# Fitting a minibinder to a Mycolicibacterium Asp23/Gls24 protein

How does a small protein hold a surface that is part glycine-rich loop and part helix? The loop exposes backbone groups that need hydrogen-bond partners, while the helices mix nonpolar side chains with charged arginines. That is the problem posed by our target, an Asp23/Gls24 family envelope stress response protein from Mycolicibacterium.

Target sequence: MADDSIQDGLADPGGRGELVVLDRVAQRLAVHAARLTGGVHPHSAGLDRLTGRELPRATVSIAGDRARVQVTIAVGWPQPAIGVAAAVQRNVAEALRTYAALTVDRVDVAIDAVVDPMPSDRTVR

Starting 65-residue minibinder: NLLPDKEVDMDVVIERLIKEGKITEEEAERILKRGVLHYRDPDGNDLVFYKDKNGNWRYLTLPPQ

Modelled complex:
Amino acid sequence: MADDSIQDGLADPGGRGELVVLDRVAQRLAVHAARLTGGVHPHSAGLDRLTGRELPRATVSIAGDRARVQVTIAVGWPQPAIGVAAAVQRNVAEALRTYAALTVDRVDVAIDAVVDPMPSDRTVR
Amino acid sequence: NLLPDKEVDMDVVIERLIKEGKITEEEAERILKRGVLHYRDPDGNDLVFYKDKNGNWRYLTLPPQ
Repeated sequence: MADDSIQDGLADPGGRGELVVLDRVAQRLAVHAARLTGGVHPHSAGLDRLTGRELPRATVSIAGDRARVQVTIAVGWPQPAIGVAAAVQRNVAEALRTYAALTVDRVDVAIDAVVDPMPSDRTVR
Repeated sequence: NLLPDKEVDMDVVIERLIKEGKITEEEAERILKRGVLHYRDPDGNDLVFYKDKNGNWRYLTLPPQ
């Protein structure tokens, strides 16, 4: 299986590999950076996976080498939501600077859910 | 942390992309100067090539969503 190397992965059968539009990769980088931020909770309900509404999610608008980002997150209760949002802003901006060579003009963070990761049953123990 | 990254010989990557007609030599010069290249493989992974602070090329992989 000599084609497991990264250089071999760029040459696909039938020529289907391609350069990616920067805003799609930027969107993925923003989501990963948000997910790794302390206090951010992964959140998915019903058809969210099929409709692309899982949290965290992000939209990145790029003009030239500049980016504006909207990130939507769920925060784990009782985490300090404002502090979590600020950390998301920093982490997303750093990821886009490092891995996408973008100047980040702003990162807007919206908190769409607050979730309790500890089911209530533990209170009767 | 994002997925673990690995060192890469970027000259090999660029030569292959030119040979396959994916980029021109002019585009290759811009990529090398800018310090990033994003490529989606046939399995849907996004390969993120970037130049680190020491000038070495590395890459990481974002798996399909």

Every structure and outcome here comes from computation, and none has been measured in a laboratory.

At the start, the binder's first strand pairs with the backbone of target E18 and V20. Its first helix lies along the target's N-terminal loop, and its other strands reach the helical face around target R28 and Y99. Each mutant is made from, and compared with, the working design, meaning the best one so far. Replacements are always in the binder.

## The first helix and the tail

Q: What comes of R to A at position 16, in the first helix?

A: The mutant scores level with the starting design, which stays. Binder R16 forms a salt bridge with target D8, hydrogen-bonds to the backbone of target Q7 and rests against Q7 and L10. Alanine keeps none of this, while binder L2 gains contact with target A33. The arginine's polar links may be worth little because water competes for them.

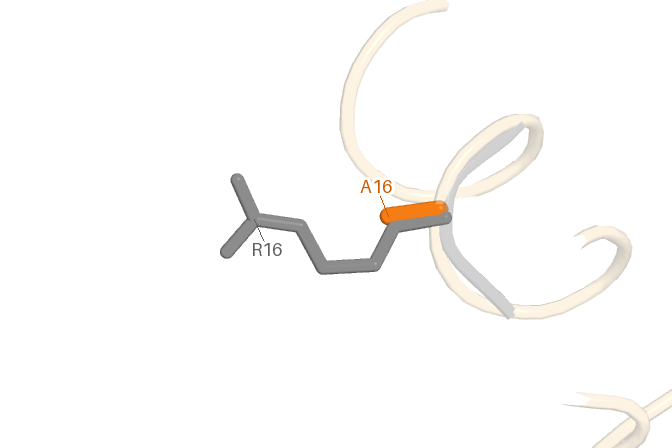
R to A at position 16, with the old binder laid onto the new pose, the old side chain gray and the new one orange; target residues, blue in other close-ups, are too distant to appear. These views use one predicted model apiece and draw its polar contacts as dashes; the description keeps to bonds found in a majority of the models.

Q: And P to V at position 63, in the C-terminal tail?

A: Again there is little difference, and proline stays. The backbone of binder P63 hydrogen-bonds to target R28, which valine only grazes. Binder G44 picks up a backbone bond to that arginine, perhaps compensating.

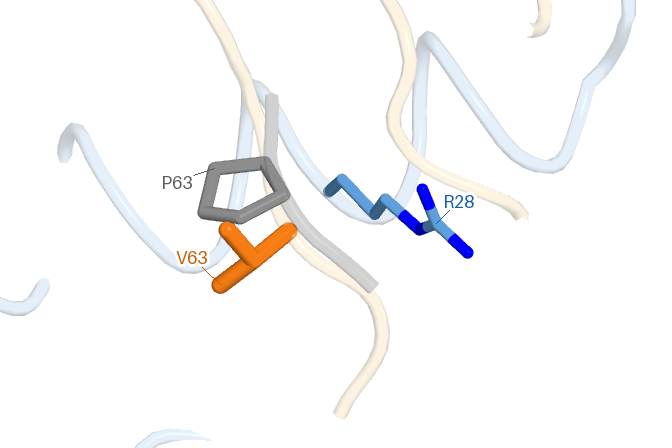
P to V at position 63, beside target R28.

## Around the first strand

Q: How does H to E at position 38, in the first strand, fare?

A: It scores below the working design. Binder H38 pairs backbone to backbone with target V20, lies against target V25 and A100, and hydrogen-bonds to the backbone of target Y99. Glutamate touches target L22 and V25 but loses those hydrogen bonds. A carboxylate is probably ill suited to such nonpolar neighbors.

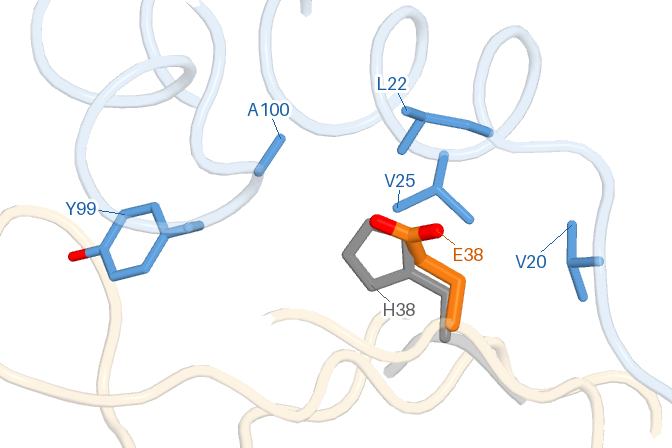
H to E at position 38, among target V20, L22, V25, Y99 and A100.

Q: Suppose V to F at position 36, in the same strand, comes with P to M at position 63?

A: The calculation disfavors the pair. Binder V36 normally sits against target A100 and A101, with binder P63 bonded to target R28. The mutant cannot be placed reliably, so its contacts are unknown, and neither replacement can be blamed alone.

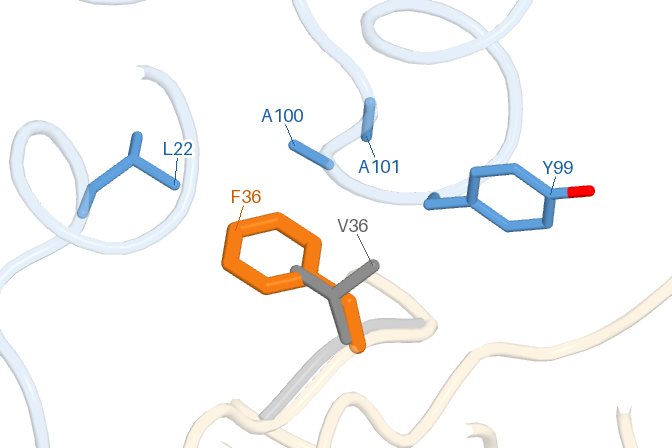
V to F at position 36, with target L22, Y99, A100 and A101.

Q: What about P to E at position 42, in the loop after the first strand?

A: This mutant scores above the working design and takes its place. Proline leans on target D12, whereas glutamate lies against target G15 and R16, and binder Y39 gains a hydrogen bond to the backbone of target G17. The new charge is uncomfortably near that of target D12, but the neighboring arginine, or a loop freed from proline's constraint, may outweigh the repulsion.

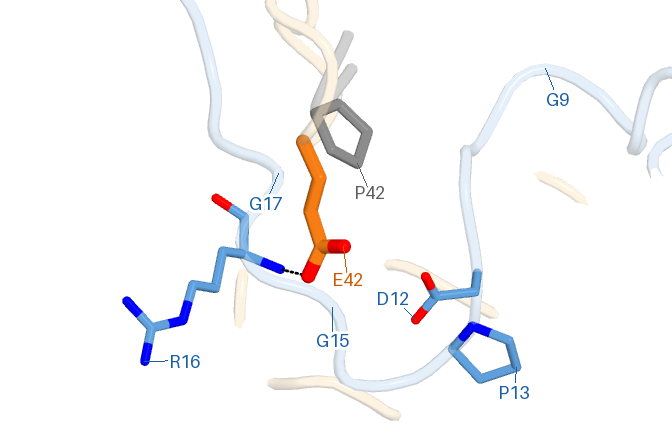
P to E at position 42, with target D12, P13, G15, R16 and G17.

Q: With binder E42 in place, what does V to A at position 36 do?

A: The result is about even, and valine is kept. Alanine still meets target A100 but no longer reaches A101, so that outer contact appears dispensable.

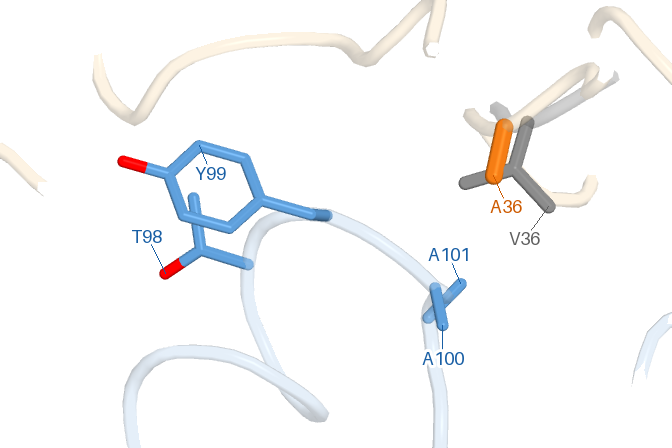
V to A at position 36, near target T98, Y99, A100 and A101.

## Between the target's loop and its helices

Q: What follows from P to S at position 63, in the tail?

A: Serine is disfavored by the calculation. It preserves the backbone bond to target R28, which valine loses harmlessly, so local contacts do not explain the result. Farther away, binder K22 and Y39 lose their hydrogen bonds to the backbone of target G17. Possibly proline and valine both restrain the tail better than serine does.

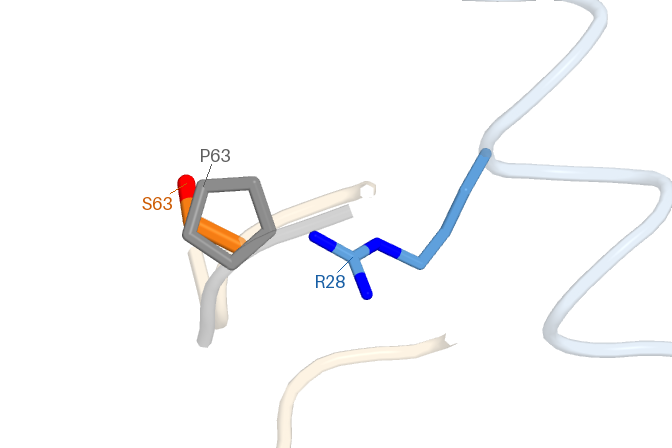
P to S at position 63, beside target R28.

Q: Where does H to I at position 38 land?

A: It scores below the working design. Like glutamate, isoleucine touches target L22 and V25 while giving up the pairing with target V20, the contact with A100 and the bond to Y99. Being nonpolar is evidently not enough here, and histidine's flat shape may matter.

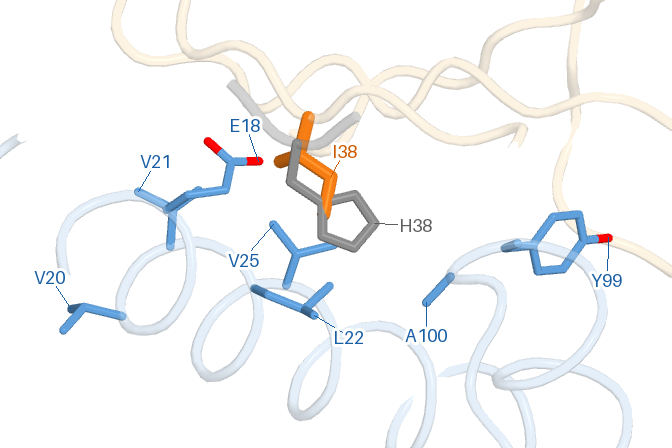
H to I at position 38, among target V20, L22, V25, Y99 and A100.

Q: What happens with L to F at position 17, in the first helix?

A: The two designs score alike, so leucine remains. Neither side chain holds a lasting contact with the target. The binder does shift, losing the bonds from its K22 and Y39 to target G17. Those bonds alone therefore seem unlikely to explain the serine result at position 63.

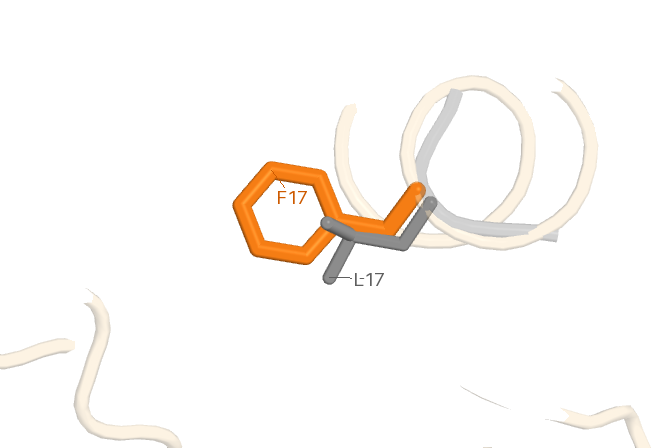
L to F at position 17, with the old binder laid onto the new pose and no target residue near enough to draw.

Q: How about L to W at position 62, in the third strand?

A: It scores far below the working design. Binder L62 rests against target R28 and hydrogen-bonds to it through the backbone. With tryptophan, no dependable arrangement of the complex emerges. The large indole may not fit against this helix.

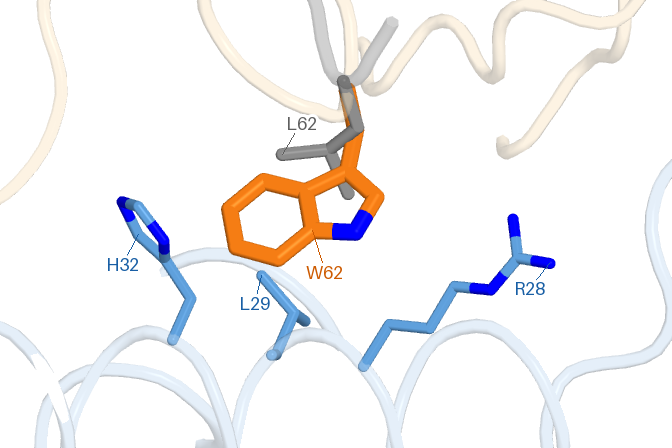
L to W at position 62, with target R28, L29 and H32.

Q: And H to R at position 38?

A: The calculation strongly disfavors it. Where histidine supports pairing with target V20 and fits against target V25 and A100, arginine leaves the binder's placement uncertain. A long, charged side chain is plausibly costly in this largely nonpolar recess.

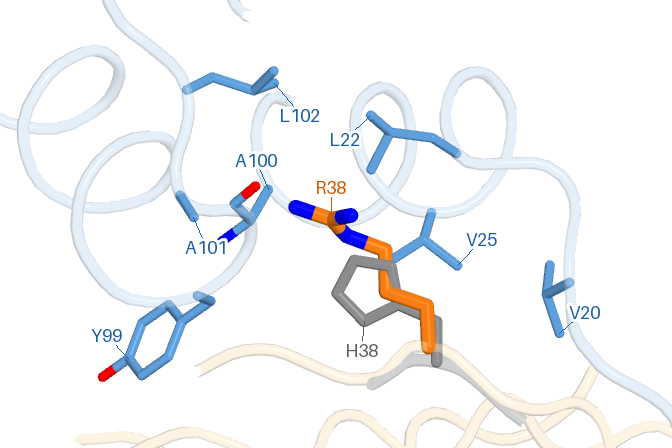
H to R at position 38, laid onto the earlier design's pose, with target V20, L22, V25, Y99 and A100.

## The helical face

Q: What is the effect of L to F at position 2, in the binder's N-terminal loop?

A: Phenylalanine is favored, and it joins E42 in the working design. Leucine touches target H32, A33 and Y99. The ring keeps these and extends to target L29, L36 and A95, probably covering the nonpolar patch more completely. Binder L3 also gains target H32, while binder R40 loses its packing against target R24.

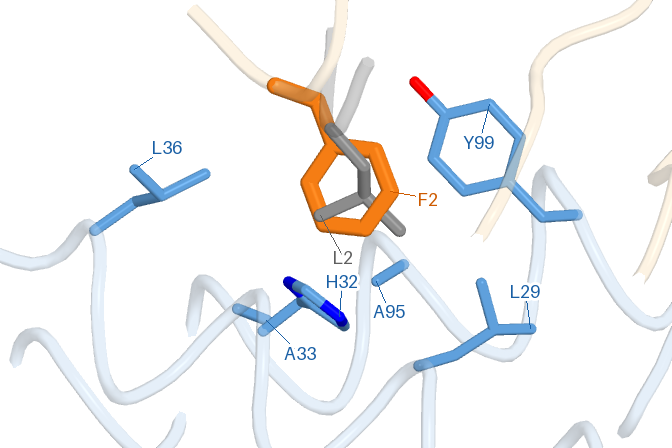
L to F at position 2, with target L29, H32, A33, L36, A95 and Y99.

Q: What does V to K at position 48, in the second strand, bring?

A: This mutant falls far below the working design. Binder V48 lies against target Y99, and with lysine the prediction settles on no trustworthy pose. Burying a charge at that contact is a likely cause.

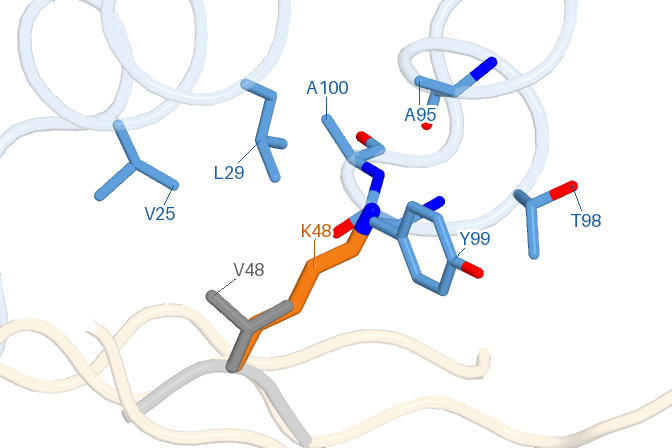
V to K at position 48, laid onto the earlier design's pose, with target V25, L29 and Y99.

Q: What of the opposite charge, V to E at position 48?

A: It too is heavily disfavored, and valine stays. Once more, a defined contact with target Y99 gives way to an uncertain complex. Since both signs fare badly, the position seems to need a compact, nonpolar side chain, and valine's preference for strands may also help.

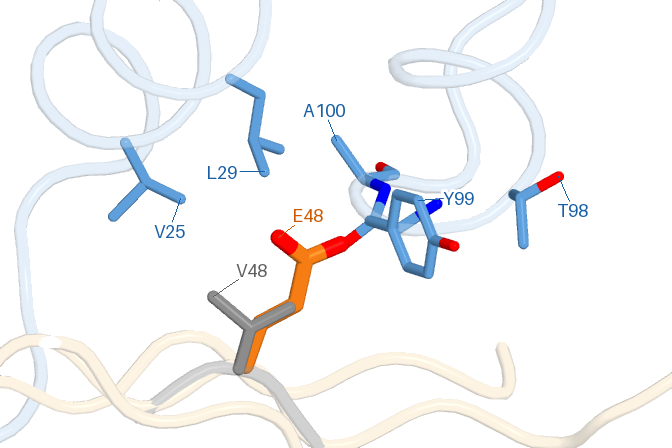
V to E at position 48, laid onto the earlier design's pose, with target V25, L29 and Y99.

## The target's N-terminal stretch and the rim

Q: How does V to Y at position 8, in the loop before the first helix, turn out?

A: Tyrosine scores far below valine. Binder V8 only brushes target I6 and Q7, whereas tyrosine settles against Q7. These contacts do not account for so large a drop, though the bulky ring might disturb the binder's own fold.

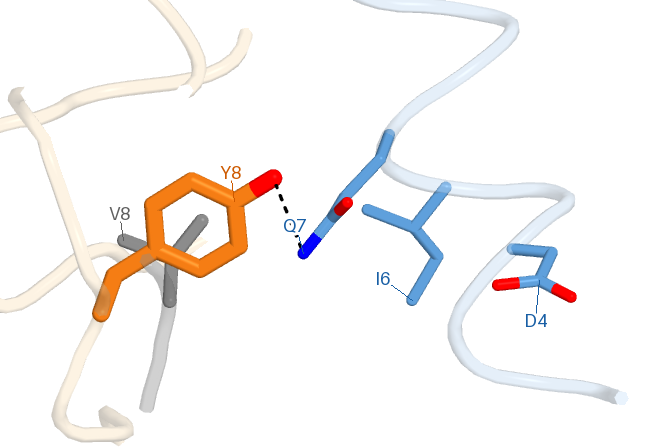
V to Y at position 8, near target D4, I6 and Q7.

Q: What if E to Q at position 27, in the second helix, accompanies H to F at position 38?

A: The calculation favors this mutant, and both replacements enter the working design. Position 27 has no stable target contact before or after. Binder F38 retains the backbone pairing with target V20 and the contacts with V25 and A100, and adds packing against target V20 and L22. Histidine's bond to target Y99 goes, as does the contact of binder L37 with target L19. A flat ring in this recess would fit all the results at position 38, but no mutant separates the two replacements, so the credit remains uncertain.

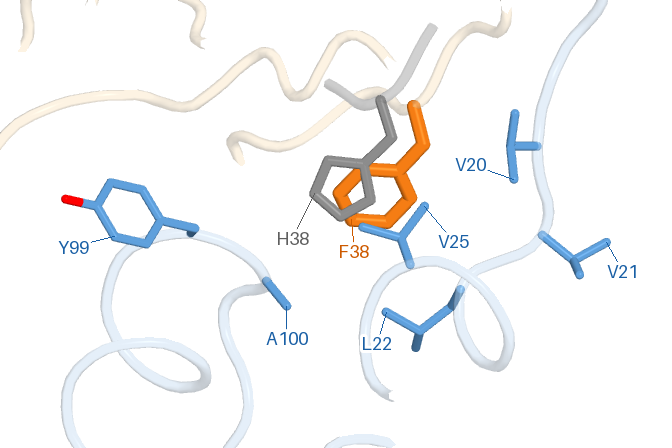
H to F at position 38, among target V20, L22, V25, Y99 and A100.

Q: What results from V to A at position 12, in the first helix?

A: It roughly ties with the working design and is not adopted. Valine only skims target I6 and Q7, so alanine seems to forfeit little by falling out of reach.

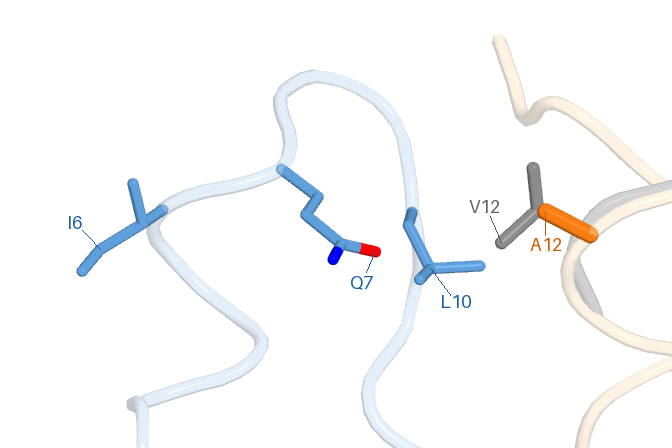
V to A at position 12, near target I6, Q7 and L10.

Q: And P to A at position 64, in the tail?

A: The calculation has no clear preference, and proline is retained. Its glancing contact with target R28 disappears with alanine, suggesting that this position adds little to the interface.

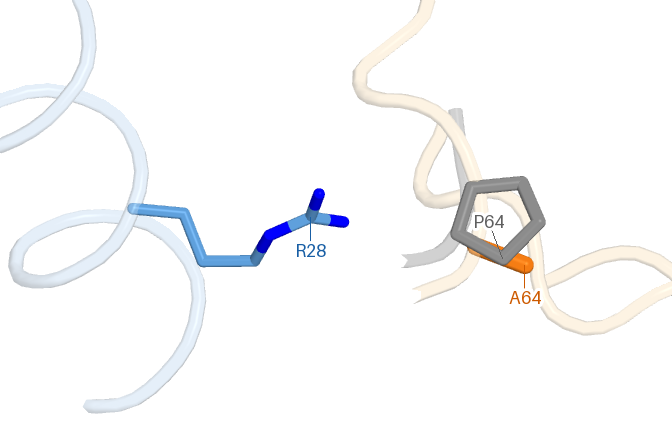
P to A at position 64, beside target R28.

Q: What do V to A at position 12 and L to F at position 17 do together?

A: They score on a par with the working design, and neither is carried forward. Binder A12 again loses touch with target I6 and Q7. This time binder F17 reaches target P13, G14 and L19, which leucine does not, and binder K22 meets target G14. Extra contact along this loop need not improve the prediction.

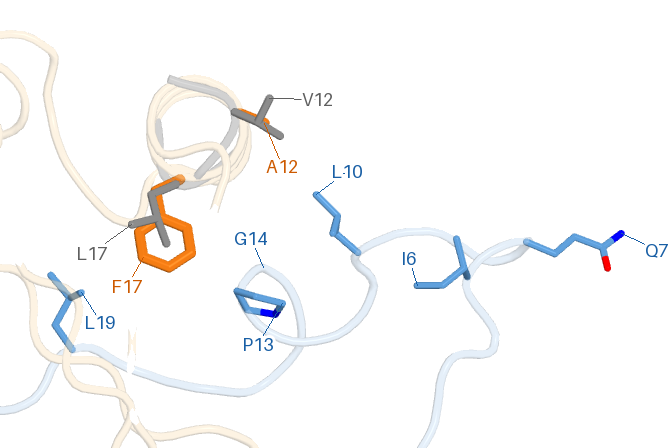
L to F at position 17 and V to A at position 12, with target I6, Q7, L10, P13, G14 and L19.

## The whole interface

The best design carries L to F at position 2, E to Q at position 27, H to F at position 38 and P to E at position 42. It scores far above the start and its interface is predicted with confidence, although whether it really binds is unknown.

Final sequence: NFLPDKEVDMDVVIERLIKEGKITEEQAERILKRGVLFYRDEDGNDLVFYKDKNGNWRYLTLPPQ

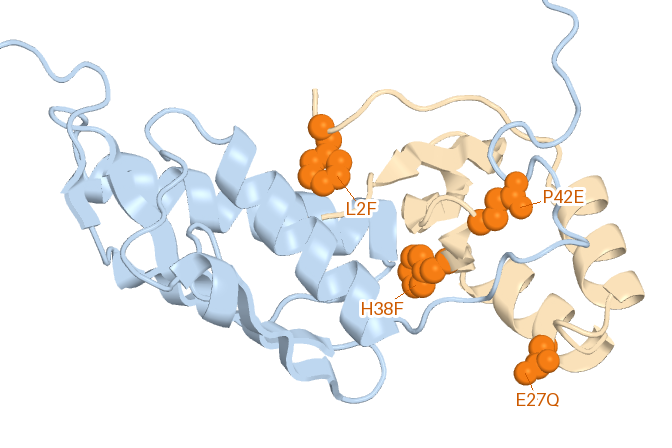
The final complex, with the target pale blue, the binder pale orange and the side chains that differ from the start as orange spheres.

Along the target's loop, the predictions favor a paired strand, with binder positions 38 and 40 bonded to the backbones of target V20 and E18. Position 38 appears to need a flat ring, with phenylalanine in the best design. Glutamate is favored over proline at position 42, where it ends up in a salt bridge with target R16.

On the helical face, they favor nonpolar cover: phenylalanine at binder position 2 across the patch around target A33, valine at 48 against target Y99, and leucine at 62 beside target R28. Binder positions 12, 16, 36 and 64 each tolerate alanine and seem to carry little of the load.

The predictions argue against either charge at binder positions 38 and 48, isoleucine at 38, tryptophan at 62, tyrosine at 8 and serine at 63. What they favor overall is intact backbone pairing, flanked by nonpolar side chains shaped to fit the target's helices.